User: What chemical problem does this site on the L-aspartate/glutamate-specific racemase from Pseudomonadota pose for an 80-residue minibinder?

Target: MRLLGVLGGMSWESTVTYYQLLNRGVRERLGGLHSAPLLLHSVDFAGIAALQHAGDWDEAGRQLASAAQGLERAGAGALLLATNTMHKVAAAIEAAVDIPLLHIGDAVGEALRAQGVTRAALLGTRFTMQEAFYRERLGERYGIEVLVPDAAGMEEIDRVIYQELCQGRFLDASRAFYLDELERLKDRGAQAAILGCTEIGLLLEGVEAPLPLVDSGERHVAMGLEWLLGR

Starting binder: MEELVEAAEAVLAEYSGLLSPEVKERLRELIDLVEEQAQRLEDNGDDDDDDRFFFDFLLDNLFVAVRFAYRQVDEAERRQ

A model of the two together, with the target as the first chain:
């Protein structure tokens, strides 16, 4: 196994999730007492939040880049950023080190390219569906056009995530709405759908969706596991 | 945003005894931060991209914290 560097603490809850999935994934694949060889740099959340509150994204990027360099010097062969939102400063991290950043957009892009997809729907929070860093990565590196619902559709997709899915509530009406949105996106030429949070996959479990589904977080962890295993 | 804060307050109110102290404190902190930033956006209007991004960042973190709390509840209930 190779040594993976993890940039975390944004939040520590997200970092715990990645840590658990990476370790469970290694144990599932190798068995016995195997666990994931990791270096973790967990930042102080208050410090990062203060920089963002002040609008100082350049300094936030510099601090994460410095943490990445520390992980590289300690022997990490690749980096995983244990959060979606801070991929906004991924360019600063990538520029600061020679080891690869296992970017969530690449995890999705590789999976979609393997299926021959050139147009993909994206369902997630409003932030996820609107942020350019995700769409730019897929478009520029993979030639994949990202399609999102219209404004009303995005509003309802986002509401369901925050009002229902985060509480573990999976309502028939919301499932029907999501399936209708996927059908509309299919009619616009989407060949697959990217799920920006795992709870959407739970909502759609047990029904036939009009498009193949790709869970971004699941693909991101899988990319980390494949790298750890040298595959 | 009001829906996510309500969900966070509901897990605190209903499942307090099944949550670790760290998770409870974290939820309260993130609720406060989300509400403060929401008020800042309302007071200043919606024309500062950095303020909007910070609000979205806080919402994402609160969402993850709420899901983490419910997994802790689910695990505790299965052991009963």
């Amino acid at each position: 196994m190779r040594l993976l560097g993890v940039l975390g603490g944004m939040s520590w809850e997200s970092t715990v999730t990645y840590y658990q999935l990476l370790n469970r994934g290694v144990r599932e694949r190798l068995g016995g007492l195997h666990s994931a060889p990791l270096l973790l740099h967990s930042v102080d959340f208050a410090g990062i939040a203060a920089l963002q509150h002040a609008g100082d994204w350049d300094e936030a990027g510099r601090q994460l880049a410095s943490a990445a360099q520390g992980l590289e010097r300690a022997g990490a062969g690749a980096l995983l950023l244990a959060t979606n939102t801070m991929h906004k400063v991924a360019a600063a991290i990538e520029a600061a080190v020679d080891i690869p950043l296992l970017h969530i957009g690449d995890a999705v892009g590789e999976a979609l390219r393997a299926q021959g997809v050139t147009r993909a729907a994206l369902l997630g929070t409003r932030f996820t569906m609107q942020e350019a860093f995700y769409r730019e990565r897929l478009g520029e590196r993979y030639g994949i056009e990202v399609l999102v619902p219209d404004a009303a559709g995005m509003e309802e997709i986002d509401r369901v995530i925050y009002q229902e899915l985060c509480q573990g509530r999976f309502l028939d009406a919301s499932r029907a709405f999501y399936l209708d949105e996927l059908e509309r996106l299919k009619d616009r030429g989407a060949q697959a759908a990217i799920l920006g949070c795992t709870e959407i996959g739970l909502l759609l479990e047990g029904v036939e969706a009009p498009l193949p589904l790709v869970d971004s977080g699941e693909r991101h962890v899988a990319m980390g596991l494949e790298w750890l295993l040298g595959r | 945003m009001e829906e996510l804060v309500e969900a966070a307050e509901a897990v605190l109110a209903e499942y307090s005894g099944l949550l670790s102290p760290e998770v409870k404190e974290r939820l309260r902190e993130l609720i406060d931060l989300v509400e403060e930033q929401a008020q800042r956006l309302e007071d200043n209007g919606d024309d500062d991209d950095d303020d909007r991004f910070f609000f979205d960042f806080l919402l994402d973190n609160l969402f993850v914290a709420v899901r983490f709390a419910y997994r802790q509840v689910d695990e505790a209930e299965r052991r009963q």

Advisor: The largely helical site mixes aromatic and sulfur-containing side chains with polar and charged ones, so a binder must cover greasy patches without stranding groups that need hydrogen bonds. All structures and binding outcomes here are computed, not measured.

User: The first trial is p.Arg26Phe, in binder helix 2. The arginine forms a salt bridge with target Glu13 and touches Phe45.

Advisor: Predicted binding is about the same, so the starting design stays the current lead. Phenylalanine keeps the contact with target Phe45 but loses the bridge, which seems dispensable.

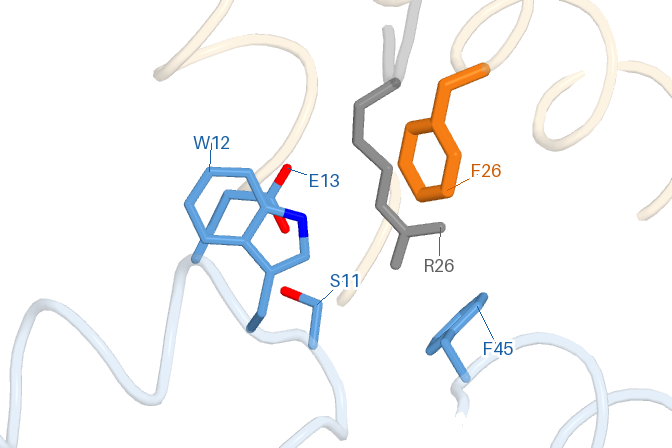
Binder swap p.Arg26Phe near target Glu13 and Phe45, with the old side chain gray, the new one orange and target residues blue. Throughout, dashed lines are the polar contacts of just the one model drawn; the text follows the consensus of the predictions, so the two can differ.

User: What about p.Asp56Trp, in helix 3, where aspartate lies against target Phe127?

Advisor: The swap is predicted to strengthen binding and joins the current lead. Tryptophan reaches target Thr85, Phe127, Glu131 and Phe133. A broad ring probably suits this aromatic patch better than a carboxylate.

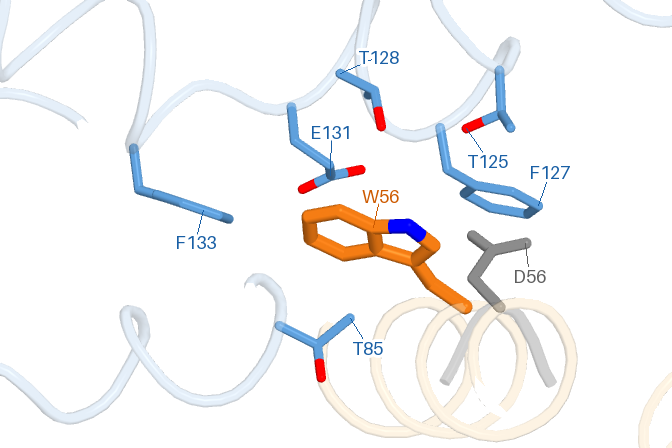
Swap p.Asp56Trp among target Thr85, Phe127, Glu131 and Phe133.

User: And p.Leu4Thr/p.Arg71Thr? Binder Leu4 rests on target Tyr162, while Arg71 grazes target Thr17.

Advisor: This pair is less likely to bind, by the model, and is dropped. Binder Thr4 still meets target Tyr162, while Thr71 finds no lasting partner. Either shortening could be responsible.

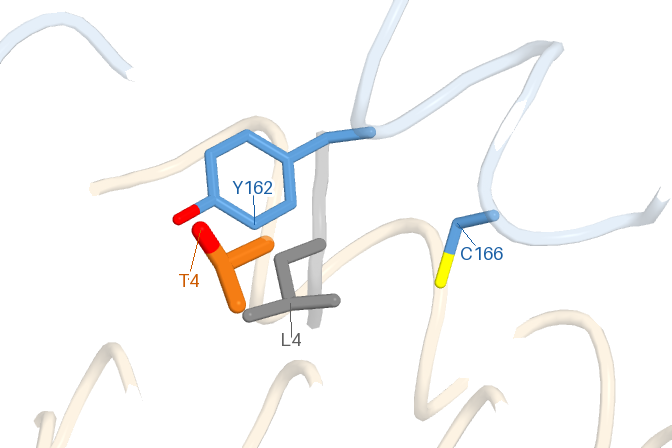
Swap p.Leu4Thr beside target Tyr162 and Cys166.

User: Next is p.Asp50Ser/p.Arg67Asn. Binder Asp50 touches target Gly55 and hydrogen-bonds to Trp57; binder Arg67 lies along target Cys166 and forms a salt bridge with Glu199.

Advisor: Together they are predicted to weaken binding, so neither is kept. Binder Ser50 retains the bond to target Trp57, while Asn67 hydrogen-bonds to target Glu199 and leaves Cys166. Losing the charge pair is a plausible cause, though neither swap is isolated.

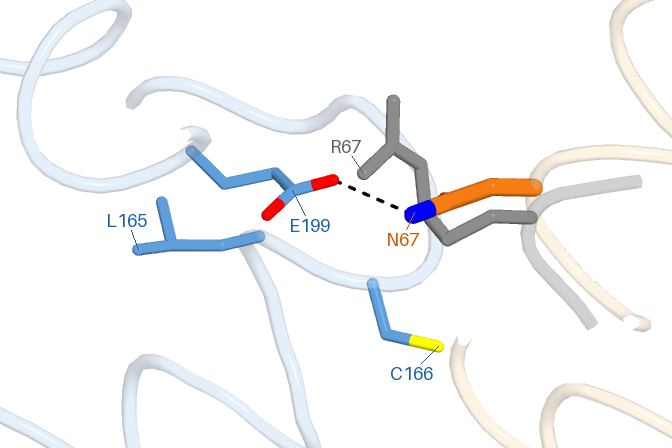
Swap p.Arg67Asn near target Cys166 and Glu199.

User: How does p.Asn61Leu fare? The asparagine hydrogen-bonds to the backbone and side chain of target Ser11 and touches Phe45.

Advisor: It is far less likely to bind, by the model, and is discarded. No reliable bound arrangement emerges. Leucine is similar in size but its side chain cannot hydrogen-bond, suggesting that the amide matters.

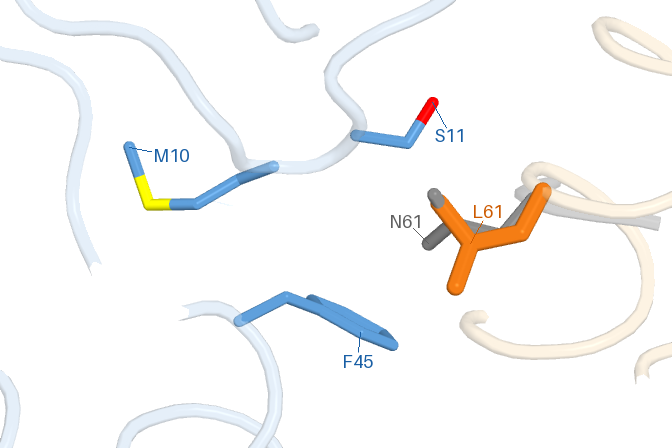
Swap p.Asn61Leu by target Met10, Ser11 and Phe45.

User: Take p.Arg26Ser/p.Phe68Asn. Binder Arg26 pairs with target Glu13, and Phe68 covers target Trp12 and Glu13.

Advisor: The model sees little change, and the current lead stands. Both replacements only brush target Glu13. New salt bridges from binder Asp49 and Asp50 to target Lys88 may compensate, or the lost contacts may contribute little.

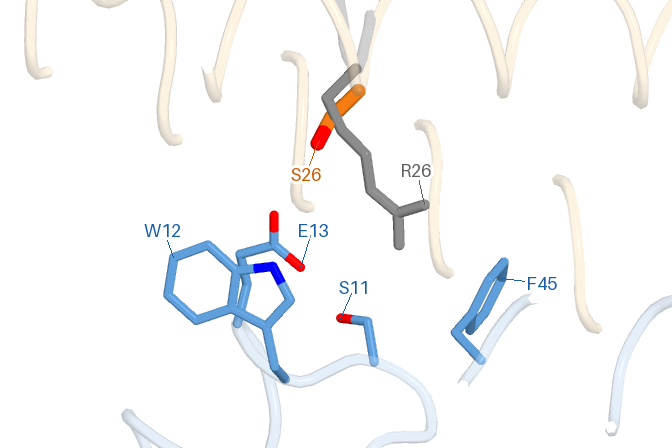
Swap p.Arg26Ser near target Trp12 and Glu13.

User: What of p.Phe54Leu/p.Val66Ile? Binder Phe54 sits against target Ala49, Gln52 and His53, and Val66 against target Cys166.

Advisor: Weaker binding is predicted, and both are left behind. Binder Leu54 touches target Gln52 and Trp57 but leaves Ala49 and His53, while Ile66 stays on target Cys166. A flat ring may fit position 54 better, although the isoleucine could also be responsible.

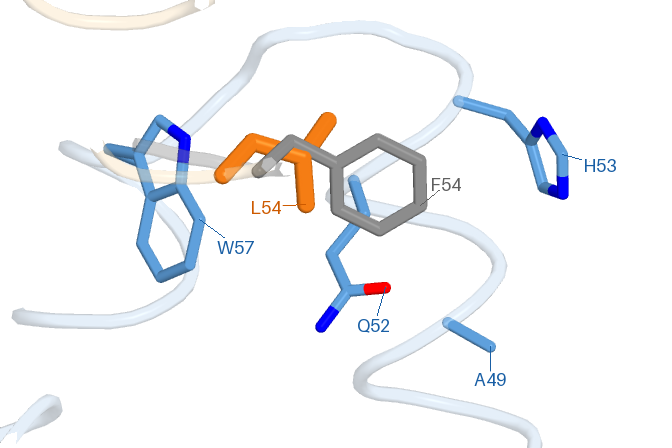
Swap p.Phe54Leu among target Ala49, Gln52, His53 and Trp57.

User: Now p.Asn61Met/p.Val64Tyr. Binder Asn61 has its hydrogen bonds to target Ser11, and Val64 contacts target Glu13 and Ser14.

Advisor: The pair is predicted to weaken binding and is not kept. Binder Met61 touches target Ser11 and Phe45 without hydrogen bonds, and Tyr64 keeps only target Ser14. As with leucine, the missing amide is a likely cost, though tyrosine's bulk may contribute.

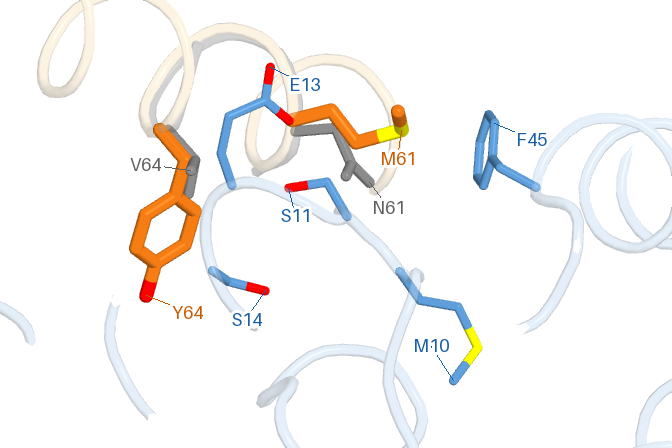
Swaps p.Asn61Met/p.Val64Tyr near target Ser11, Glu13, Ser14 and Phe45.

User: In helix 1, p.Glu3Pro replaces a glutamate touching target Tyr162 and Gln163. What happens?

Advisor: By the model, this design is more likely to bind, and it becomes the current lead. Proline touches only target Gln163, so the contacts don't explain the gain. Its rigid ring may suit the helix's first turn.

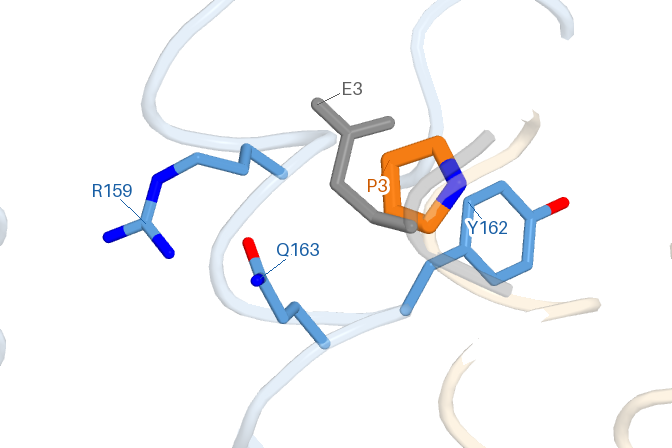
Swap p.Glu3Pro beside target Tyr162 and Gln163.

User: And p.Tyr70Trp, where the tyrosine leans on target Gln167?

Advisor: Predicted binding holds roughly level, so tyrosine stays. Tryptophan leans on the same glutamine, and the larger ring apparently adds little.

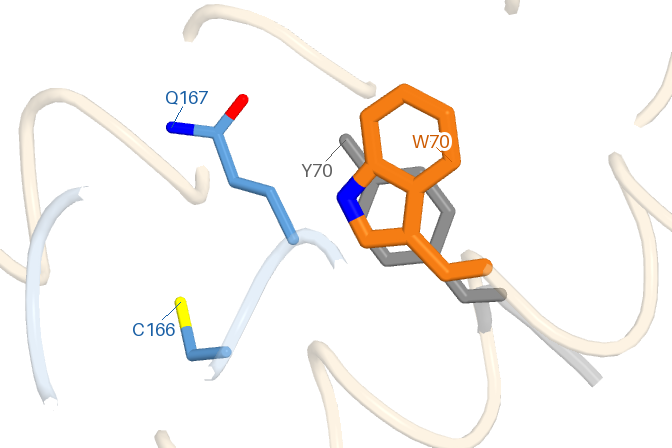
Swap p.Tyr70Trp next to target Cys166 and Gln167.

User: Consider p.Ala10Glu/p.Phe54His. Binder Ala10 has no consistent partner, while Phe54 meets target Ala49, Gln52 and His53.

Advisor: These are predicted to strengthen binding, and both enter the current lead. Binder Glu10 forms a salt bridge with target Arg169. Binder His54 preserves the ring's contacts and adds a hydrogen bond to target Gln52. Either new polar interaction could explain the gain.

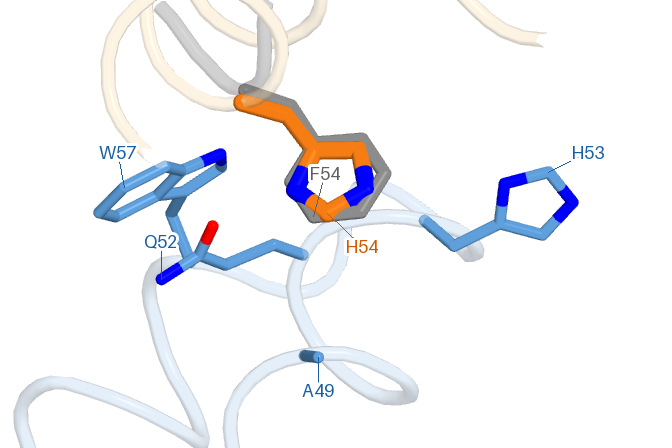
Swap p.Phe54His among target Ala49, Gln52 and His53.

User: What does p.Val64Ile do? The valine touches target Glu13.

Advisor: It leaves predicted binding essentially unchanged and is not adopted. Isoleucine also reaches target Ser14, so there seems to be room for an extra carbon, but little reward.

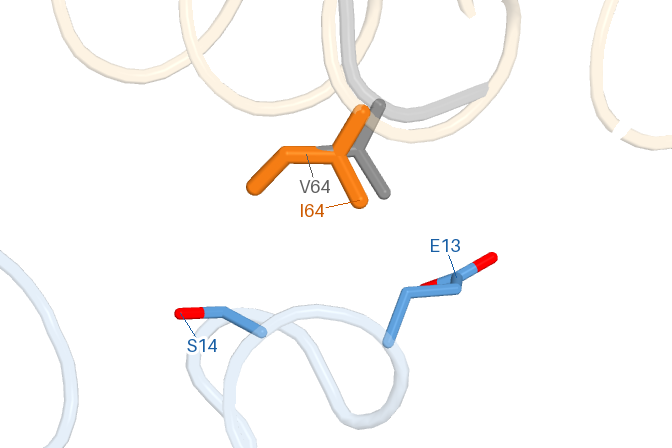
Swap p.Val64Ile beside target Glu13 and Ser14.

User: Then p.Phe57Thr. The phenylalanine nestles among target Met10, Phe45, Ala49, Gln52, Thr85 and Met86.

Advisor: The variant is less likely to bind, by the model, so phenylalanine stays. Threonine hydrogen-bonds to target Gln52 and Thr85 but loses Ala49 and both methionines. Those bonds probably cannot repay leaving a greasy pocket underfilled.

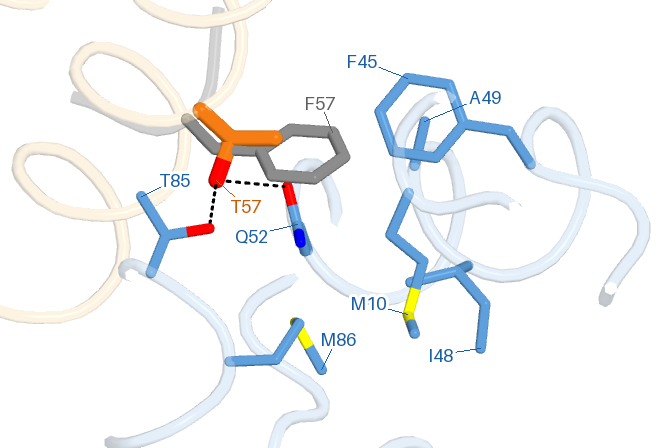
Swap p.Phe57Thr among target Met10, Phe45, Gln52, Thr85 and Met86.

User: How about p.Ala7Thr/p.Tyr70Trp? Both old residues touch target Gln167, and the tyrosine now hydrogen-bonds to it.

Advisor: Stronger binding is predicted, and the current lead takes both. Binder Thr7 hydrogen-bonds to the backbone of target Tyr162 and touches Cys166 and Gln167. Binder Trp70 bonds to the backbone of target Gln167. Tryptophan alone changed little in an earlier design, which points toward threonine, though they may cooperate.

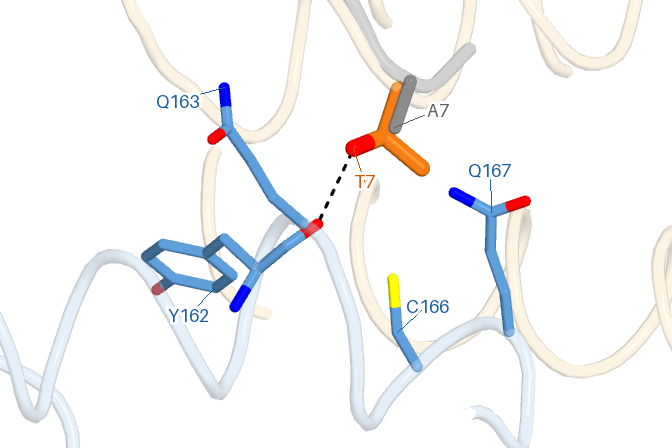
Swap p.Ala7Thr near target Tyr162, Cys166 and Gln167.

User: And p.Arg26Met/p.Leu30Lys? Binder Arg26 pairs with target Glu13, and Leu30 skims target Phe45.

Advisor: This combination is predicted to weaken binding sharply and is dropped. Binder Met26 lies against target Trp12 and Glu13, while Lys30 makes only glancing contact with target Glu13 and Phe45. Earlier designs tolerate losing the arginine, so suspicion falls on lysine, perhaps through disturbed helix packing. The contacts don't settle it.

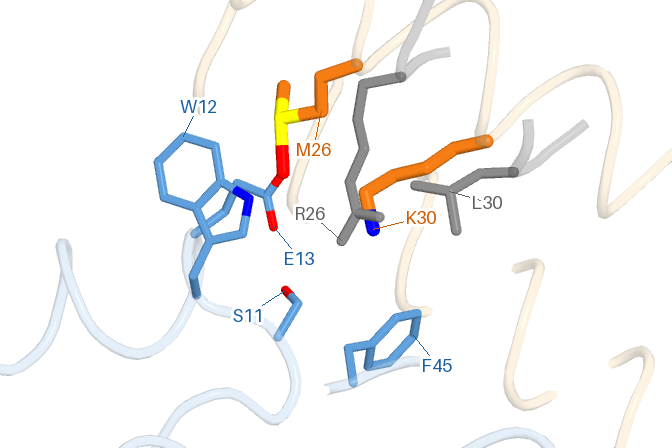
Swaps p.Arg26Met/p.Leu30Lys near target Trp12, Glu13 and Phe45.

User: Which design is best overall?

Advisor: The one carrying p.Glu3Pro/p.Ala7Thr/p.Ala10Glu/p.Phe54His/p.Asp56Trp/p.Tyr70Trp. By the model, it is far more likely to bind than the start, with a confidently predicted interface, although binder Glu10's salt bridge does not persist there.

Final binder: MEPLVETAEEVLAEYSGLLSPEVKERLRELIDLVEEQAQRLEDNGDDDDDDRFHFWFLLDNLFVAVRFAWRQVDEAERRQ

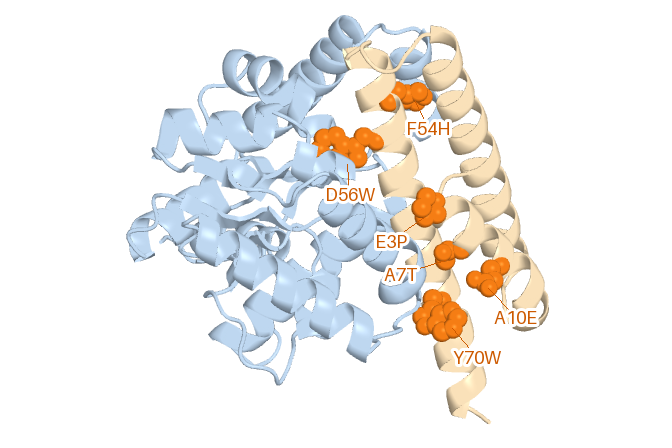
The whole final complex, with the target pale blue, the binder pale orange and side chains that differ from the start as orange spheres.

User: So what does this target want from a binder?

Advisor: The predictions favor an interface carried by binder helix 3, with large aromatics at Trp56, against target Phe127 and Phe133, and Phe57, in the pocket of target Met10, Phe45 and Met86. Nearby, they favor Asn61's amide for target Ser11. In helix 1, proline is preferred at position 3.

Paired swaps suggest, less firmly, a polar ring at binder position 54 for target Gln52, arginine at 67 for target Glu199, and threonine at 7 for the backbone of target Tyr162. Binder positions 26 and 70 look more tolerant, and 64 accepts valine or isoleucine.

The predictions argue against a purely hydrophobic side chain at binder position 61, a small polar one at 57, and methionine at 26 combined with lysine at 30.